A phenylalanine sits beside a proline on one helix of the target, 4-carboxymuconolactone decarboxylase. With a nearby isoleucine, the two form a nonpolar patch bordered by several glutamates and an arginine. The binder is a 76-residue miniprotein. Nothing here was measured in a laboratory: every structure and every outcome is computed.

Target sequence: MTEDEAHATLRARGRQEMREILGAPFTEAHDAATTPFTAPVAALVEEMAYASLWTRPHLDRKQRSLITLAMLCALNHPEELRIHLVAALNNGCTADEIREVFTHAVAYCGFPSAIDALRMAEAVLKEEGKL

Starting binder: MSDRERLRALVDSFLREISELFRRGEGSSESLKRVAREYERRIKELARQMGPPSPEVKEALRTLEYGAGANERGAV

A model of the two together, with the target as the first chain:
């Protein structure tokens, strides 16, 4: 297998994982927004995050989603947080589990970040029919 | 053409429009949101003709939302 064939294999897997985890609406918009200038980074996201990290053993997709929500809350990435709230529901996280991630985050991220995340979670949960 | 085919065609047209904006370097937050609002009106009108809310309409509106925010996303 050549290096180019190995990357093509990983990218195809990453696109499949991305669609399963994030959903078709996001992957279609992601593809539409990709240009020749941004394509190399988009390929790395697909190969590294979705093909190579989300597929690792010992933590399932649900557990990885809860961890991802906590990190995005702590780093204050609200656009990614919204995307990953939808992903967490796709991966079987419950409304109660999502609330507990951000409740726990109060002690480690502070009230403003945790409250912002809780309000976004409430909005997403209502839109998805989970509240 | 069925209502579901019409819905898919609207989504595909939206995706083509935002792709072209990005290719021309015109994918600003304002331009993406303007295009999304135009398609939202058309999709909501089609949805009224289709009857009760459906998962396909919800997915279509989600695609518009993600497209409208496409220049504001960071990494993963």
């Amino acid at each position: 297998m050549t290096e180019d064939e190995a990357h093509a294999t990983l990218r195809a897997r990453g696109r499949q994982e991305m669609r399963e985890i994030l959903g078709a609406p996001f992957t279609e918009a992601h593809d539409a927004a990709t240009t020749p200038f941004t394509a190399p980074v988009a390929a790395l996201v697909e190969e590294m995050a979705y093909a190579s990290l989300w597929t690792r053993p010992h933590l399932d997709r649900k557990q990885r989603s809860l961890i991802t929500l906590a990190m995005l809350c702590a780093l204050n990435h609200p656009e990614e947080l919204r995307i990953h709230l939808v992903a967490a529901l796709n991966n079987g996280c419950t409304a109660d589990e999502i609330r507990e991630v951000f409740t726990h985050a109060v002690a480690y991220c502070g009230f403003p970040s945790a409250i912002d995340a809780l309000r976004m979670a409430e909005a997403v949960l209502k839109e998805e029919g989970k509240l | 053409m069925s209502d579901r085919e019409r819905l898919r065609a609207l989504v595909d047209s939206f995706l083509r429009e935002i792709s072209e904006l990005f290719r021309r370097g015109e994918g600003s937050s304002e331009s993406l949101k303007r295009v999304a609002r135009e398609y939202e009106r058309r999709i909501k009108e089609l949805a009224r003709q289709m009857g009760p809310p459906s998962p396909e309409v919800k997915e279509a509106l989600r695609t518009l939302e993600y497209g409208a925010g496409a220049n504001e996303r960071g990494a993963v």

At the start, the binder's first helix lays L15, I18, S19 and F22 along the stretch around target A32 and A33. Its third helix covers target P25 and F26, and its tail reaches target V45 and H84. This design is the first running best, and every swap changes a binder residue.

## Design 1: position 66

For Y66->L, the predicted binding verdict is strongly unfavorable. Y66, in the third helix, rests against target P25, F26 and I83, and with leucine no reliable complex emerges. Leucine is nonpolar too, but it probably lacks the reach and flat face needed to span the patch. Y66 stays.

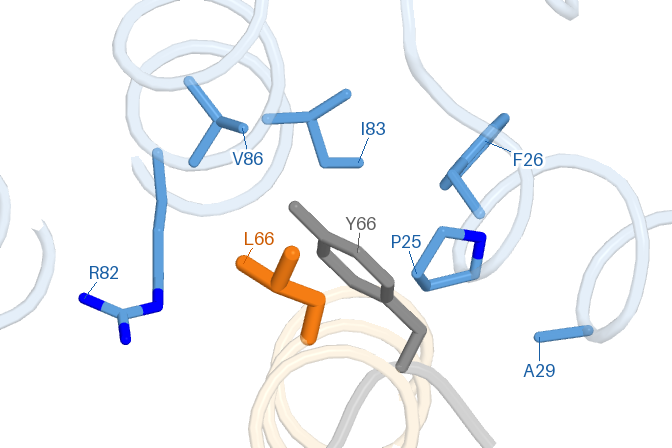
Y66->L overlaid on the earlier pose near target P25, F26 and I83, with the old side chain gray, the new one orange and target residues blue. Dashes in these pictures mark polar contacts in a single prediction; a bond that most other predictions lack is treated as absent in the text.

## Design 2: positions 15 and 76

The variant with L15->M and V76->L looks, in prediction, like a much worse binder than the running best. L15 lies against target E28 and A32, while V76 touches target V45 and hydrogen-bonds through its backbone to target H84. The variant finds no dependable placement. Either longer side chain might upset a close fit, and both are dropped.

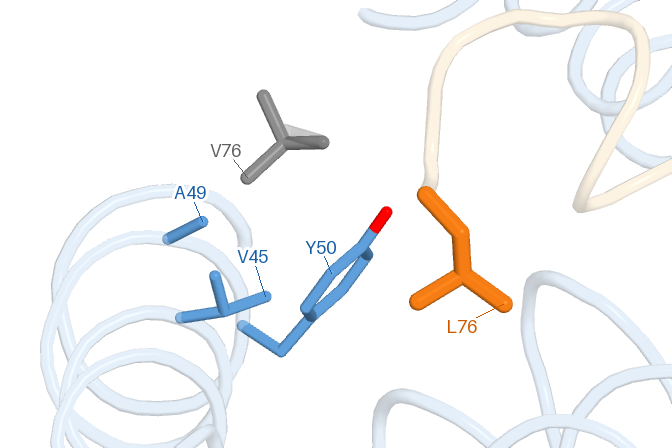
V76->L overlaid on the earlier pose near target V45, A49 and Y50.

## Design 3: position 58

With K58->R, predicted binding deteriorates sharply. K58, in the third helix, donates a hydrogen bond to the backbone of target E127. Arginine keeps the charge and can donate such bonds too, yet the complex no longer models convincingly. The contacts do not explain so large a loss, and lysine stays.

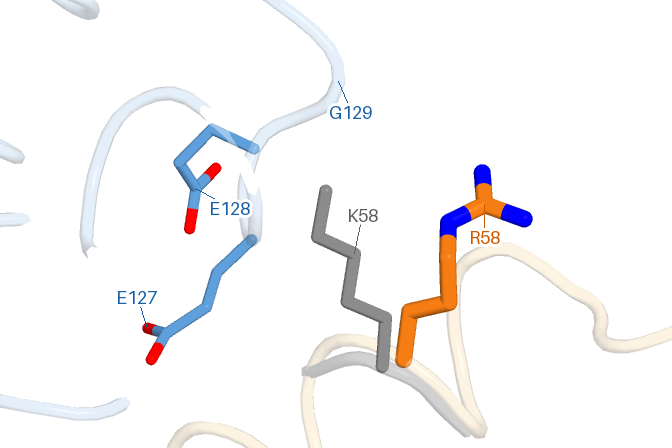
K58->R overlaid on the earlier pose near target E127 and E128.

## Design 4: position 69

For G69->R, the computed verdict is favorable. Glycine at this third-helix position makes no consistent contact, whereas arginine forms a salt bridge with target E79, although it also approaches the positive target R82. Meanwhile binder R62 loses both its bridge to target E127 and its own closeness to R82. The new charge pair, perhaps helped by a steadier helix without glycine, plausibly accounts for the gain. This design becomes the running best.

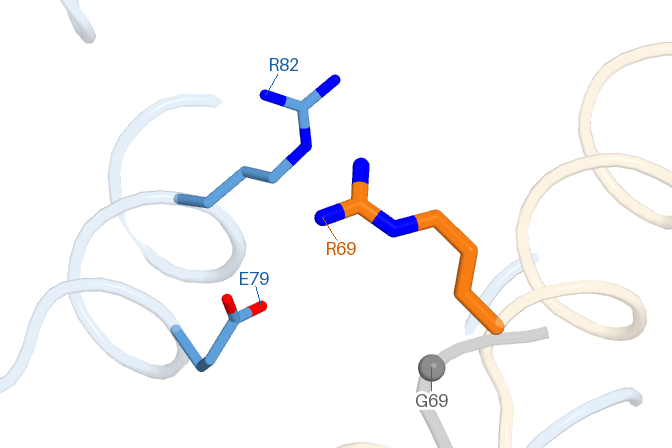
G69->R beside target E79 and R82.

## Design 5: position 62

The R62->N variant is predicted to bind far less well than the running best. R62 lies across target P25 and forms a salt bridge with target E128. Short, neutral asparagine is poorly equipped for either job, which may be why no trustworthy pose appears. R62 is retained.

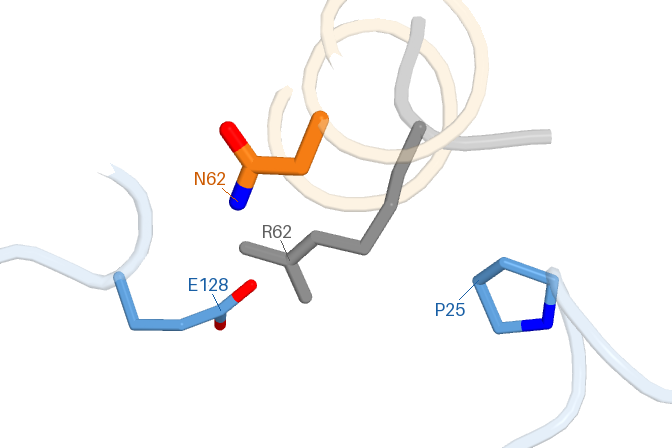
R62->N overlaid on the earlier pose near target P25 and E128.

## Design 6: positions 8 and 72

With R8->G and E72->S together, modelled binding falls steeply. Glycine gives up the salt bridge from R8 to target E28 and may loosen the first helix. Serine removes a negative charge near target E79 but only grazes that residue. Relieving repulsion should help, so the loss of R8 is the likelier cause, though the pair cannot prove it. Neither swap is kept.

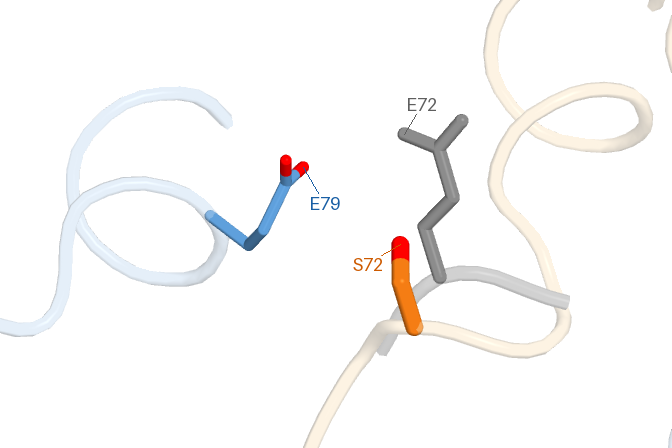
E72->S beside target E79.

## Design 7: positions 72 and 73

For E72->K with R73->F, the predicted verdict is favorable. Lysine replaces the negative charge near target E79 and lies against that residue. R73, in the tail, has by now shifted from its starting place on target F26 and I83 into a salt bridge with E79, and phenylalanine returns the position to that nonpolar pair. Binder R62 also regains its bridge to target E127. Less repulsion and better packing could each contribute, and both swaps enter the running best.

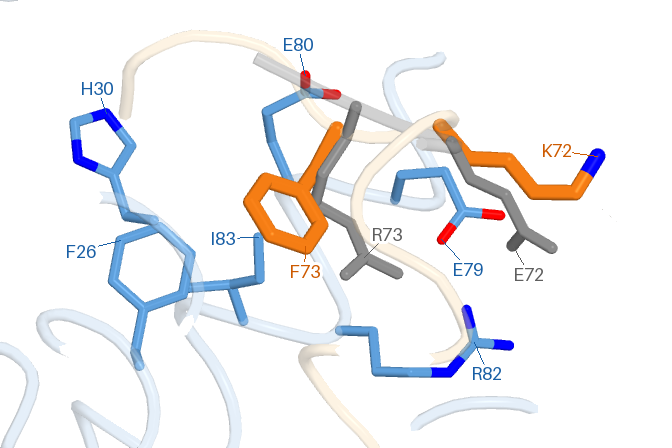
E72->K and R73->F among target F26, E79 and I83.

## Design 8: positions 15 and 73

The variant with L15->A and F73->A looks like a much weaker binder in the model. A15 only brushes target A32 and no longer covers target E28. A73 leaves target F26 and merely skims E79, E80 and I83, while binder V76 loses a contact it has acquired with I83. Two methyl groups probably leave too much surface uncovered, though their shares of the loss are unknown. L15 and F73 stay.

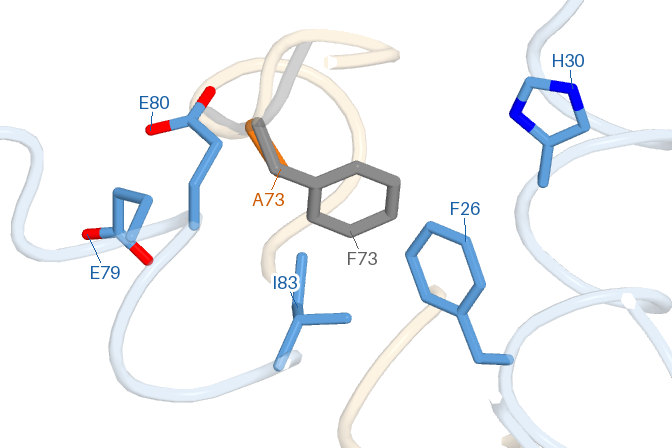
F73->A near target F26, E79, E80 and I83.

## Design 9: position 23

With R23->P, predicted binding deteriorates. Neither residue holds a lasting contact with the target, and the only addition is binder K58 settling against target E128, so the contacts offer no explanation. Proline lacks the backbone hydrogen that a helix normally uses and may distort the first helix next to F22. The swap is discarded.

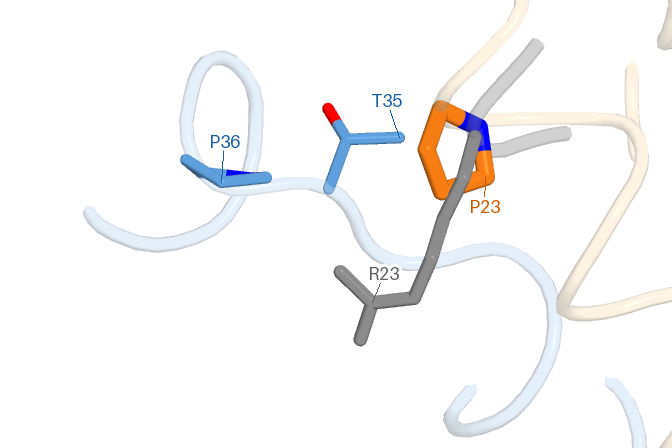
R23->P near target T35 and P36.

## Design 10: positions 15 and 62

For L15->F with R62->Y, the computed verdict is strongly unfavorable. F15 keeps target E28 and A32 and adds A29. Y62 still covers target P25, but a hydrogen bond to target E128 replaces the salt bridges to E127 and E128. Elsewhere, binder R69 meets target R82, binder F73 meets target A29, and binder E59 leaves P25. The lost charge would fit the asparagine result, although extra bulk at 15 could also be responsible. Both swaps are dropped.

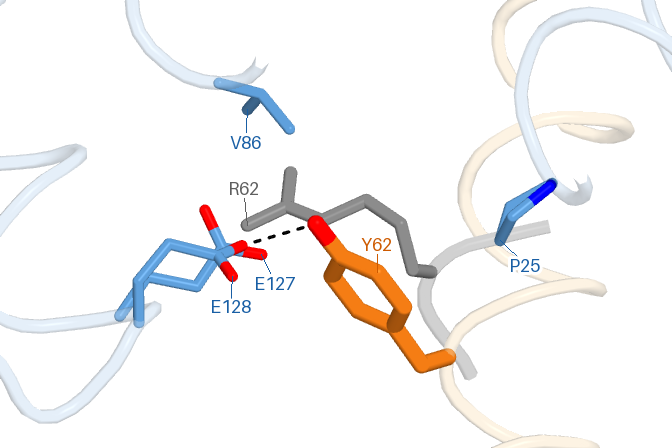
R62->Y among target P25, E127 and E128.

## Design 11: positions 69 and 74

The variant with R69->G and G74->H is predicted to bind neither better nor worse than the running best. Position 69 loses its bridge to target E79, along with its closeness to target R82. In the tail, H74 loses glycine's backbone hydrogen bond to target E80 and finds no regular partner. Binder K58 gains a salt bridge with target E128, which may compensate, or R69 may matter less now that K72 sits by E79. The running best keeps R69 and G74.

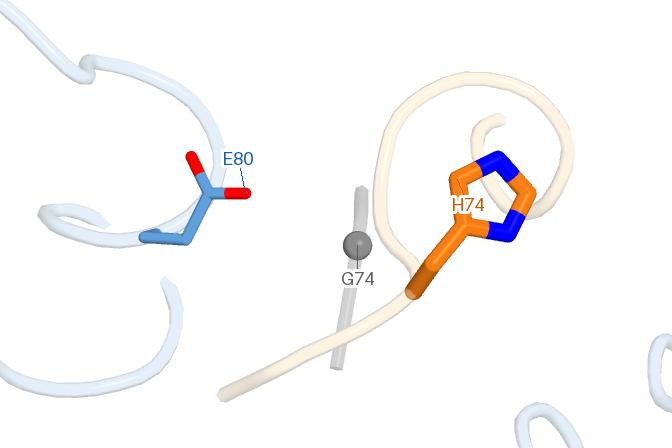
G74->H beside target E80.

## Design 12: positions 70 and 75

With A70->E and A75->L, expected binding drops heavily. The alanines lightly touch target A33 and V45, respectively. E70 finds no stable partner, while L75 lies against target E80. Binder F73 moves from target F26 and I83 to H30 and T38, binder G74 loses its bond to E80, and binder S19 gains one to the backbone of target A32. Either larger residue may push the tail out of place, so both alanines stay.

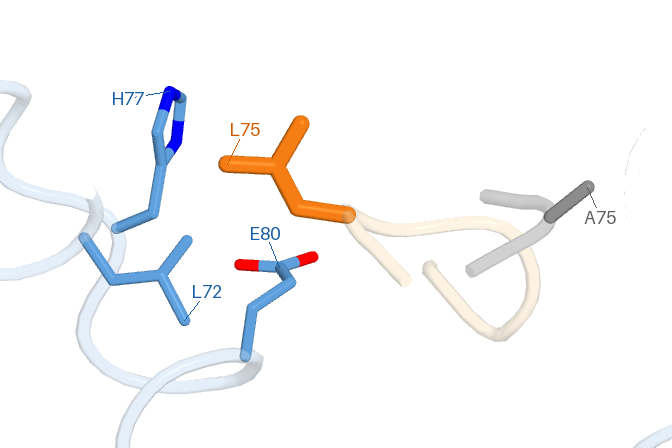
A75->L near target L72, H77 and E80, with the old binder overlaid on the new pose.

## Design 13: positions 66 and 75

For Y66->H with A75->G, the predicted verdict is unfavorable. Histidine keeps target P25 and F26 but misses I83, and G75 makes only glancing contacts with target L22, F26, V45 and Y50. Binder V76 slips off F26 and I83, and binder R62 loses its bridge to target E127. A smaller ring, a more flexible tail or both may loosen the packing. Neither swap carries forward.

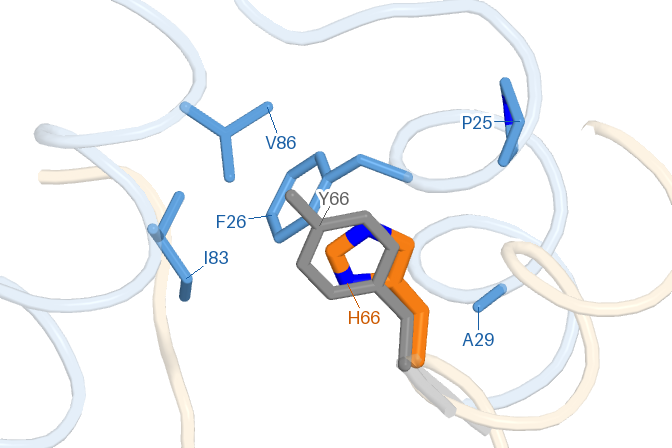
Y66->H among target P25, F26 and I83.

## Design 14: positions 8 and 66

The variant with R8->Y and Y66->F looks far weaker than the running best in prediction. Y8 loses the salt bridge to target E28 and gains nothing lasting, whereas F66 keeps target P25, F26 and I83. As in design 6, suspicion falls on the loss of R8, but a role for the hydroxyl of Y66 cannot be excluded. Both original residues remain.

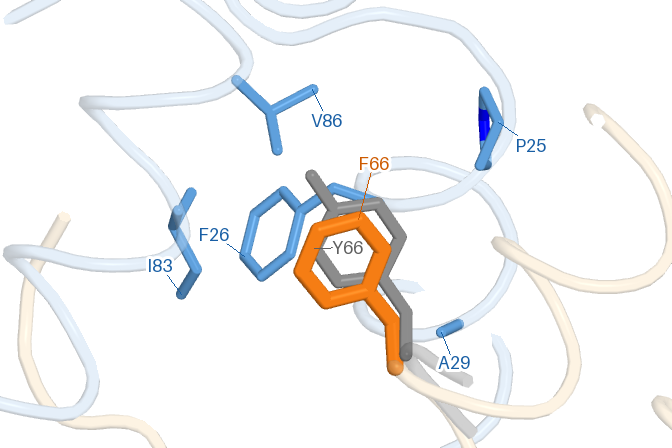
Y66->F among target P25, F26 and I83.

## Design 15: positions 23 and 74

With R23->Q and G74->L, predicted binding improves. Where arginine has no settled partner, glutamine hydrogen-bonds to the backbone of target T34. Leucine exchanges glycine's backbone bond to target E80 for nonpolar contact with target V41, a contact that histidine does not make. Either change could supply the gain, and both join the running best.

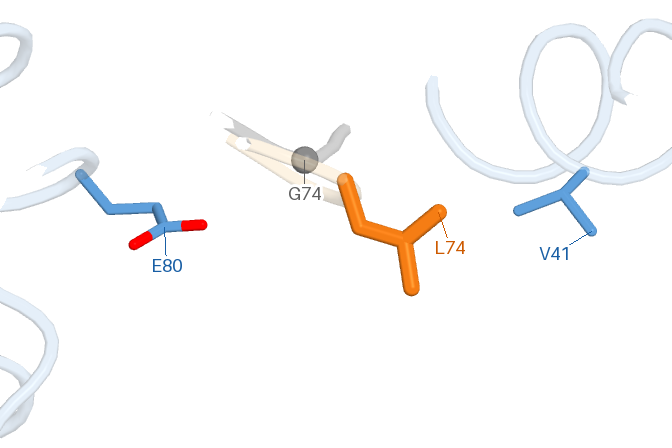
G74->L near target V41 and E80.

## Design 16: position 69

For R69->W, the computed verdict is unfavorable. Tryptophan lies against target E79, R82 and I83 but cannot form arginine's salt bridge with E79. Since glycine is tolerated here in design 11, the missing bridge may be only part of the cause, and a bulky ring may also sit poorly between charged residues. R69 stays.

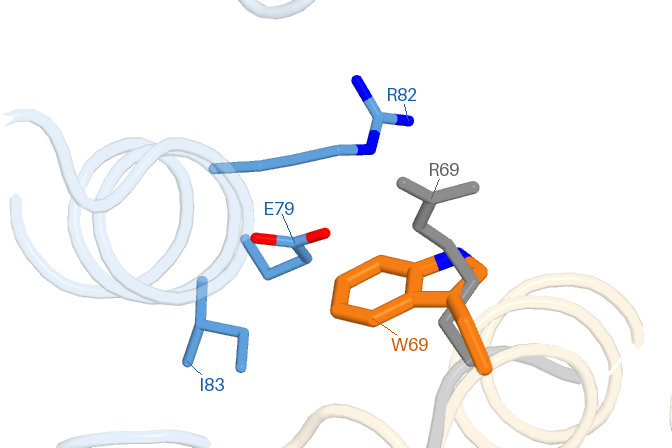
R69->W among target E79, R82 and I83.

## The resulting binder

Design 15 is the best overall. It carries R23->Q, G69->R, E72->K, R73->F and G74->L, has a confidently modelled interface, and is predicted to bind far better than the starting design.

Final binder: MSDRERLRALVDSFLREISELFQRGEGSSESLKRVAREYERRIKELARQMGPPSPEVKEALRTLEYGARANKFLAV

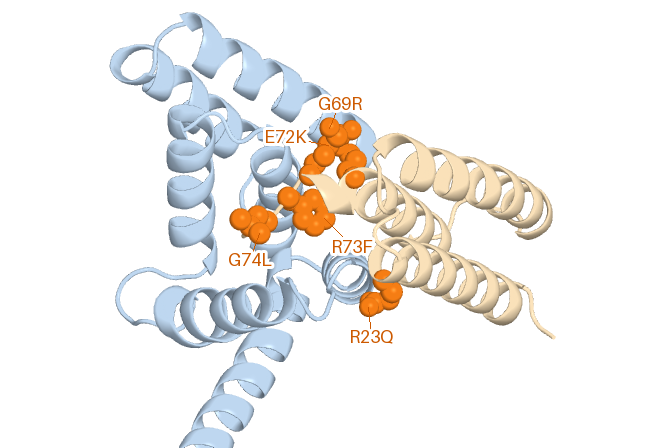
The whole final complex, with the target pale blue, the binder pale orange and the side chains that differ from the start as orange spheres.

The predictions favor broad nonpolar cover over target P25, F26 and I83. Binder Y66 spans all three, and F73 and V76 join it on the last two. V76 also hydrogen-bonds through its backbone to target Y50 and H84, while L74 reaches target V41. On the first helix, L15, I18, S19 and F22 cover target A32 and A33, and Q23 offers a hydrogen bond to the backbone of target T34.

Around this core, the predictions favor long, positive side chains facing the target's glutamates: binder R8 at E28, R62 at E127 and E128, and R69 and K72 at E79. Binder E65 supplies the opposite charge for target R82.

The clearest things to avoid, each tested alone, are leucine at binder position 66, asparagine at 62, arginine at 58, proline at 23 and tryptophan at 69. Paired swaps suggest, less firmly, that the predictions also favor keeping R8, L15 and F73 and leaving positions 70 and 75 as alanine.